User: Which surface of the STAS/SEC14 domain-containing protein from Pseudodesulfovibrio indicus does this minibinder cover?

Target: MSVSYSIDNMGDHLCVTVQGVISKKDDALEFGISFRQKAEELGLKRILIDCRQARIELSYFESVQLAKHIESSGFIFQGNRIAHLIAPEQVRLFADYKTPAANRGFFFEFFTDQDKALAWLLKD

Starting binder: VKVKDLKLDDAEFLKLTHKDQLEMLQQFGEKAPLVIKKAAEYLDEDDAEEFFNRQKEMILNGEFDPKNVDDRKDLKSLAKIYQEVEKEEKANQ

Model: It covers the target's loop at Glu57 to Ser59, the following helix bearing Tyr60, Phe61 and Val64, and nearby charged residues including Arg92, Asp96 and Arg104. Every structure and outcome here is computed, not measured.

User: Take binder edits N68I, D74A and S77G. Asn68 grazes target Arg92, Asp74 hydrogen-bonds to Ser59 and the Tyr60 and Phe61 backbone, and Ser77 touches Phe61.

Model: Predicted binding is greatly reduced, and no reliable pose emerges. Alanine cannot make Asp74's hydrogen bonds, and glycine may loosen the helix.

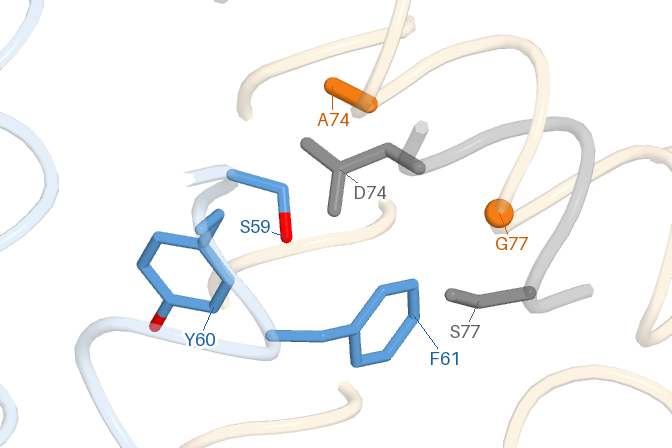
D74A and S77G by target Ser59, Tyr60 and Phe61, with old side chains gray, new ones orange and target residues blue. Throughout, dashed lines are the polar contacts of just the one model drawn; the text counts only contacts that most of the models share.

User: What about Y42G, E50I and R54E? Tyr42 rests on target Phe61, Glu50 brushes Tyr60 and Thr99, and Arg54 touches Tyr60 and pairs with Asp96.

Model: The variant is computed to be highly unfavorable, with no dependable placement. Glycine removes an aromatic contact, and Glu54 could repel target Asp96.

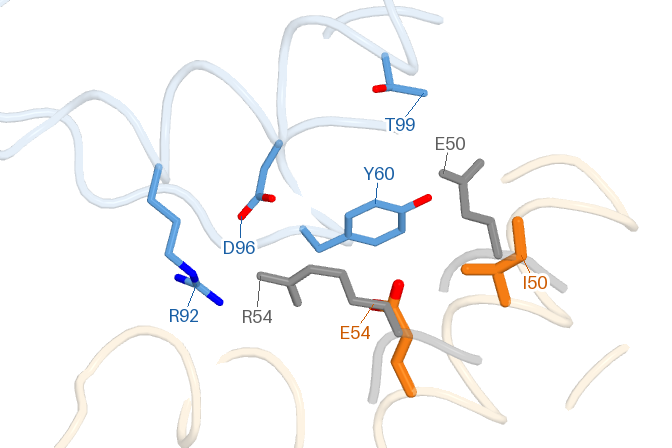
R54E and E50I near target Tyr60, Arg92, Asp96 and Thr99.

User: And R54E with L43K and D47E? Leu43 packs against target Phe61 and Val64, while Asp47 touches Val64 and pairs with Arg104.

Model: Predicted binding is sharply reduced and the pose is uncertain. Besides the charge reversal at 54, lysine probably suits that hydrophobic patch poorly.

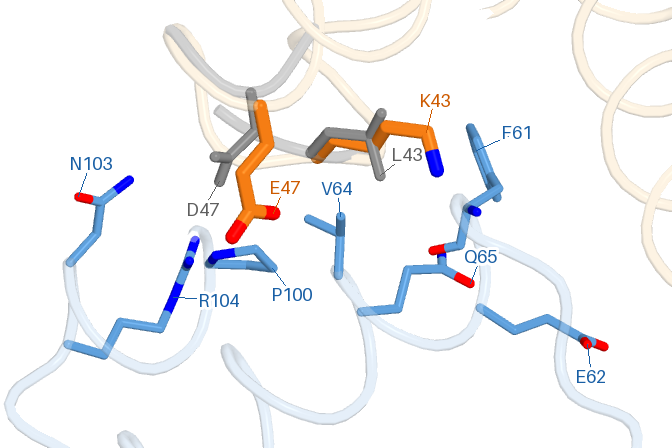
L43K and D47E, overlaid on the earlier pose, near target Phe61, Val64 and Arg104.

User: How do M58W, D71Y and D74T fare? Met58 skims target Arg92, Asp71 forms a salt bridge with it, and Asp74 holds Ser59 through Phe61.

Model: They are computed to be very unfavorable, leaving no trustworthy pose. Removing both carboxylates plausibly costs the salt bridge and hydrogen bonds.

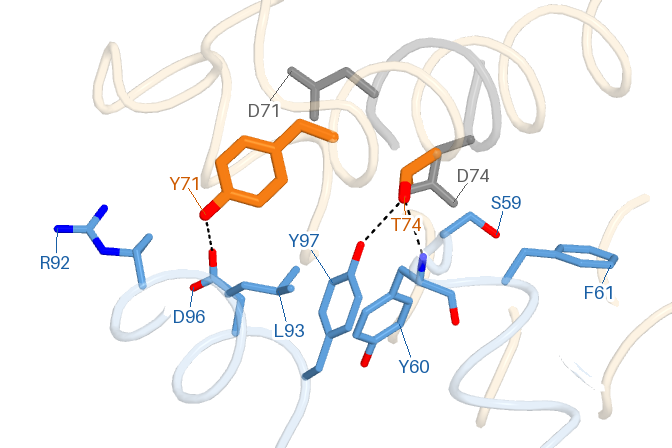
D74T and D71Y near target Ser59, Tyr60 and Arg92.

User: Consider R54N, D70Y and K73T. Arg54 pairs with target Asp96, and Asp70 hydrogen-bonds to Leu58's backbone. Lys73 bonds to the Ser23 and Glu57 backbone and pairs with Glu62.

Model: Predicted binding is much reduced, without a settled pose. Short, neutral replacements at 54 and 73 cannot supply those salt bridges, which may explain it.

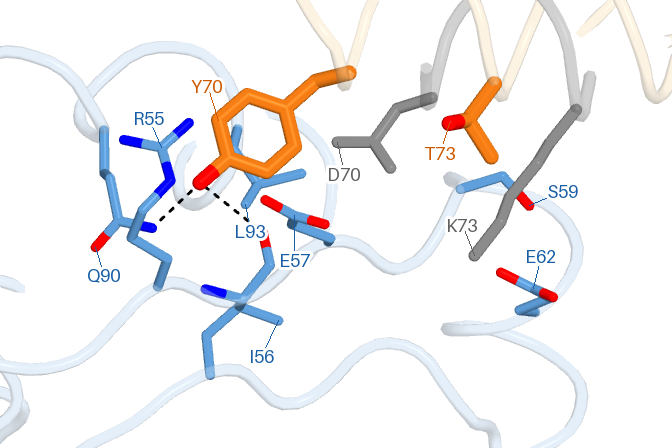
D70Y and K73T near target Glu57, Ser59 and Glu62.

User: What of L43V, E50D and N68D? Leu43 sits on target Phe61 and Val64; the other two make only glancing contacts.

Model: This is computed to be strongly unfavorable, and its placement is unresolved. Valine may be too short for the patch, though the new aspartates could also contribute.

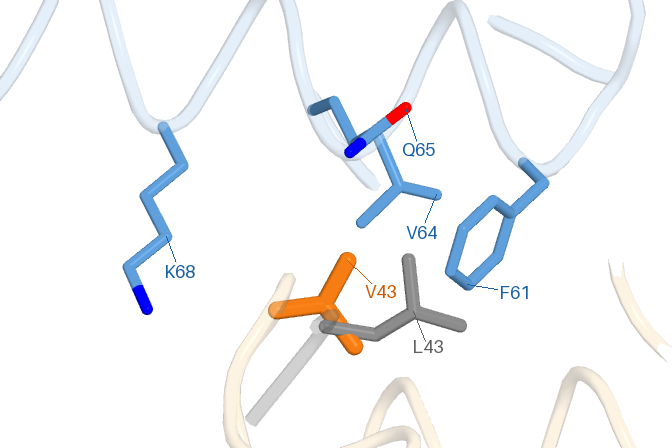
L43V beside target Phe61 and Val64.

User: Suppose L14I, D47E and S77T? Leu14 has no lasting target contact, Asp47 meets Val64 and Arg104, and Ser77 meets Phe61.

Model: Predicted binding is essentially unchanged. Glu47 and Thr77 keep those contacts, probably because their chemistry is similar, though binder Asp44 stops packing on target Lys68. The starting binder remains the best design so far.

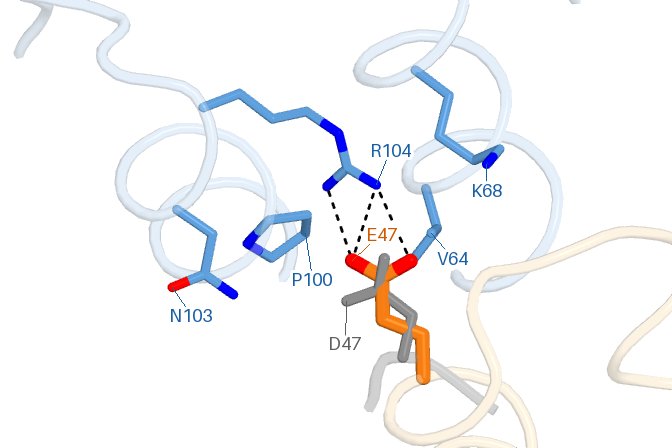
D47E near target Val64 and Arg104.

User: And Y42W, K73M and S77I? Tyr42 and Ser77 touch target Phe61, and Lys73 pairs with Glu62.

Model: Predicted binding is heavily reduced, with no convincing pose. Methionine lacks lysine's charged, hydrogen-bonding tip, and the larger side chains might crowd Phe61.

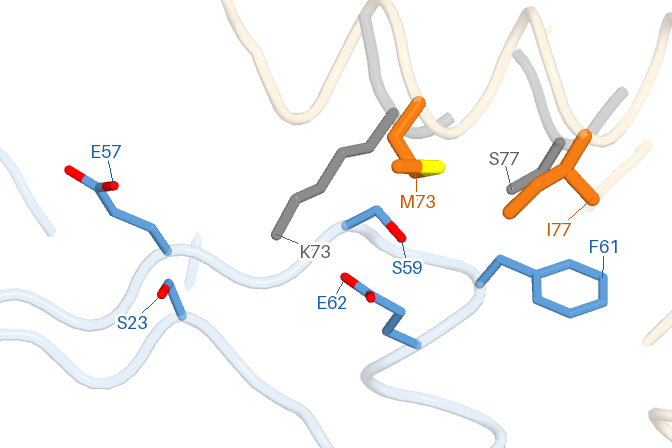
K73M and S77I near target Ser23, Phe61 and Glu62.

User: What if K73M joins D71R and I81E? Besides Lys73's bonds, these involve Asp71's pairing with target Arg92 and Ile81's packing on Phe61.

Model: The set is computed to be deeply unfavorable and yields no firm pose. Arg71 could repel Arg92, while Glu81 would put charge against an aromatic ring.

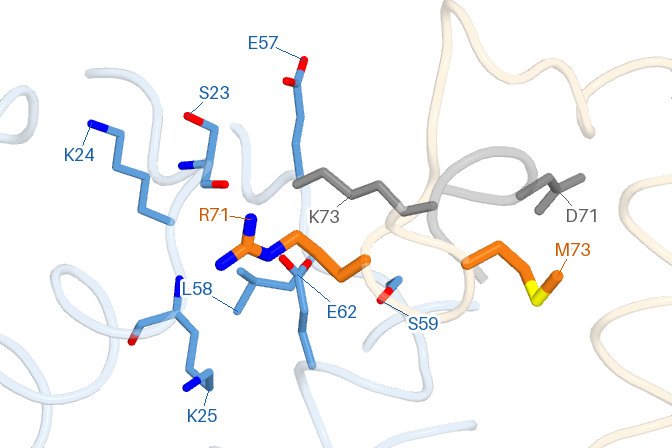
K73M and D71R, overlaid on the earlier pose, with target Ser23, Glu57 and Glu62.

User: How about L14E, D70E and K90L? Only Asp70 steadily touches the target, along Glu57 to Ser59.

Model: Predicted binding is improved, making this the best design so far. Glu70 gives up the Leu58 hydrogen bond but reaches target Arg55 for a salt bridge and packs on Leu93. Binder Leu43 gains a backbone hydrogen bond to target Lys68. Glutamate's extra length may help, but the two edits outside the interface could matter too.

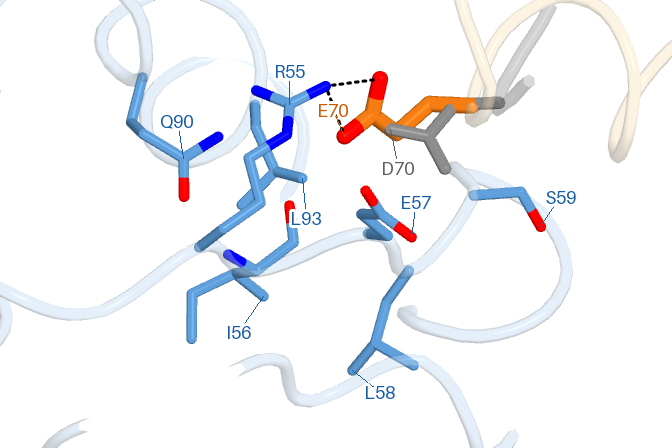
D70E near target Arg55, Glu57, Leu58 and Leu93.

User: On that design, what do E70F, D71R and S77Q do? Glu70 pairs with target Arg55, Asp71 pairs with Arg92, and Ser77 touches Phe61.

Model: Predicted binding is greatly reduced. Gln77 still touches Phe61, but Phe70 loses Arg55 and Leu58. Arg71 pairs with target Asp96 yet lies near Arg92, so repulsion may offset that gain.

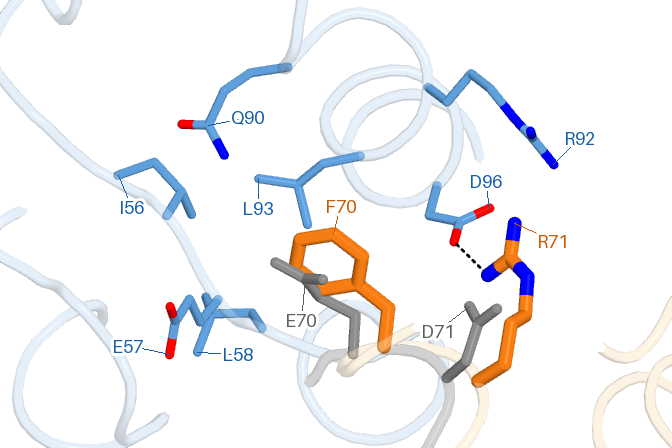
E70F and D71R near target Glu57, Arg92 and Asp96.

User: And L43Q, M58N and E70R? Leu43 covers target Phe61, Val64 and Gln65, Met58 grazes Arg92, and Glu70 pairs with Arg55.

Model: Together they are computed to be highly unfavorable. Gln43 hydrogen-bonds to Phe61's backbone but loses Gln65 and Lys68, Asn58 makes no steady contact, and Arg70 trades Arg55 for Asp96. The new polar contacts apparently fail to compensate.

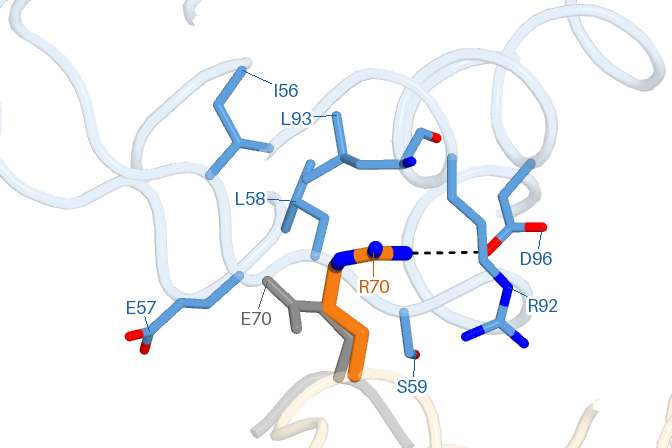
E70R near target Glu57, Leu93 and Asp96.

User: Take L43A, E63D and D74N. Leu43 covers the target's Phe61 patch, Glu63 brushes Arg92, and Asp74 bonds to Ser59 through Phe61.

Model: Predicted binding is sharply reduced. Ala43 reaches only Phe61. Asn74 loses the Ser59 and Phe61 hydrogen bonds while gaining one to target Tyr97, and Asp63's backbone bonds to Arg92. Thinner packing and the disrupted network are likely causes.

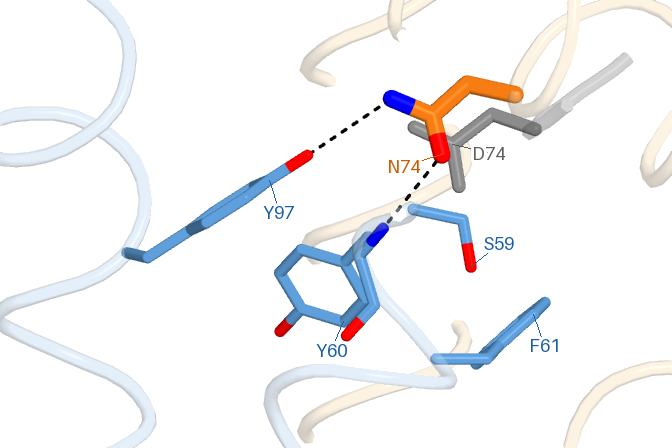
D74N near target Ser59, Tyr60, Phe61 and Tyr97.

User: What about K19E, E45P and E50I? Lys19 and Glu45 have no stable target contacts, and Glu50 skims Tyr60.

Model: The variant is computed to be favorable and becomes the best design so far. Ile50 only grazes target Tyr60 and Thr99. Binder Arg54 now packs on Asp96, though close to Arg92, and Glu70 leaves Leu93. These contacts hardly explain the gain; proline might steady the start of its helix.

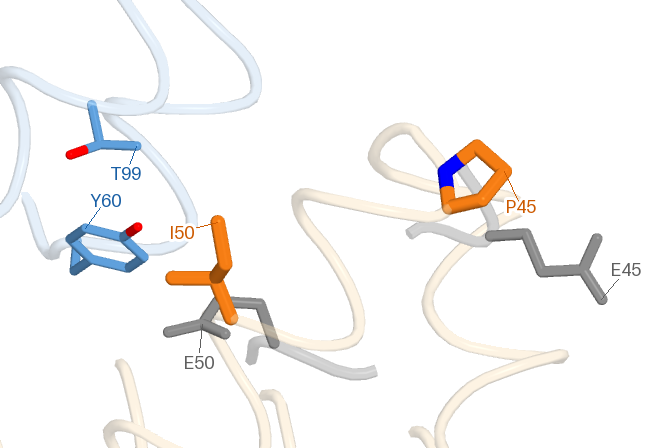
E50I and E45P, with target Tyr60 and Thr99.

User: From there, E70I, D74Y and I81V? Glu70 now touches just target Glu57 and Leu58, Asp74 bonds to Ser59 through Phe61, and Ile81 touches Phe61.

Model: Predicted binding is much reduced. Ile70 swaps Leu58 for Leu93, and Val81 keeps Phe61. Tyr74 hydrogen-bonds to target Asp96 instead of its old partners, suggesting a ring cannot replace the compact carboxylate.

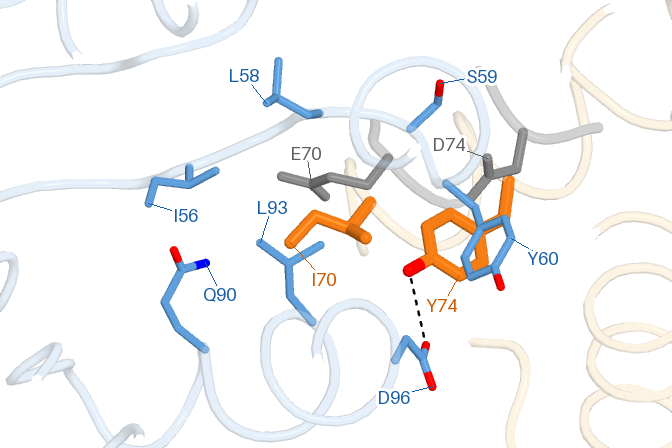
E70I and D74Y near target Ser59, Tyr60, Leu93 and Asp96.

User: And E70L, K73H and S77V? Glu70 lies on target Glu57 and Leu58, Lys73 bonds to Ser23, Glu57 and Glu62, and Ser77 touches Phe61.

Model: Predicted binding is reduced. Leu70 and Val77 keep their packing, but binder Ile81 leaves Phe61. His73 hydrogen-bonds to target Ser59 while losing the salt bridge and both backbone bonds, probably because it is shorter and mostly neutral.

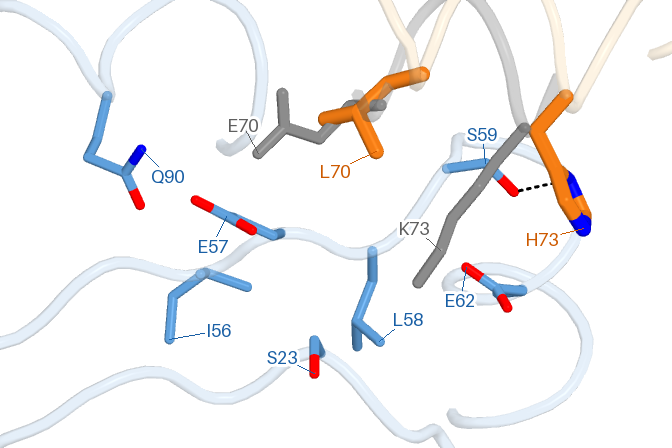
E70L and K73H near target Ser23, Glu57, Ser59 and Glu62.

User: Which design is best overall, and what does this target want?

Model: The best carries L14E, K19E, E45P, E50I, D70E and K90L. Its predicted binding is greatly improved over the start, with a confidently modelled interface.

Final binder: VKVKDLKLDDAEFEKLTHEDQLEMLQQFGEKAPLVIKKAAEYLDPDDAEIFFNRQKEMILNGEFDPKNVEDRKDLKSLAKIYQEVEKEELANQ

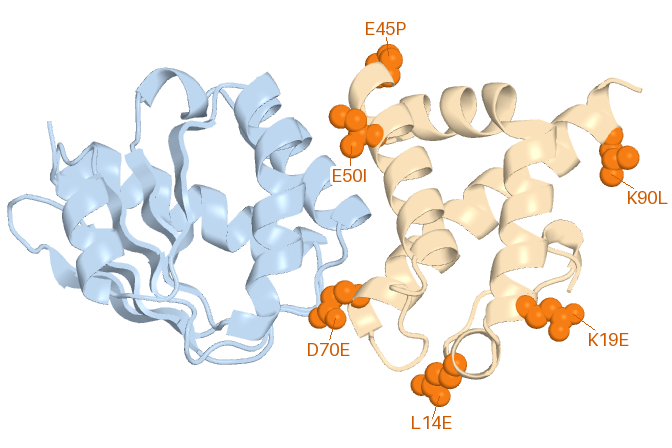
The final complex, target pale blue and binder pale orange, with side chains that differ from the start as orange spheres.

Edits always come in groups, so individual preferences are inferences. The predictions favor hydrophobic cover of target Phe61 from binder Tyr42, Leu43, Phe51 and Ile81, with a small residue at 77. They favor binder Asp74 for hydrogen bonds to the target's Ser59 through Phe61, and glutamate at 70 along the preceding loop.

They also favor matched charges: binder Lys73 for target Glu62, Arg54 for Asp96, Asp71 for Arg92, Asp44 for Lys68 and Arg104, and either acid at 47 for Arg104. Avoid reversing those charges, making position 43 smaller or polar, or replacing Lys73 or Asp74.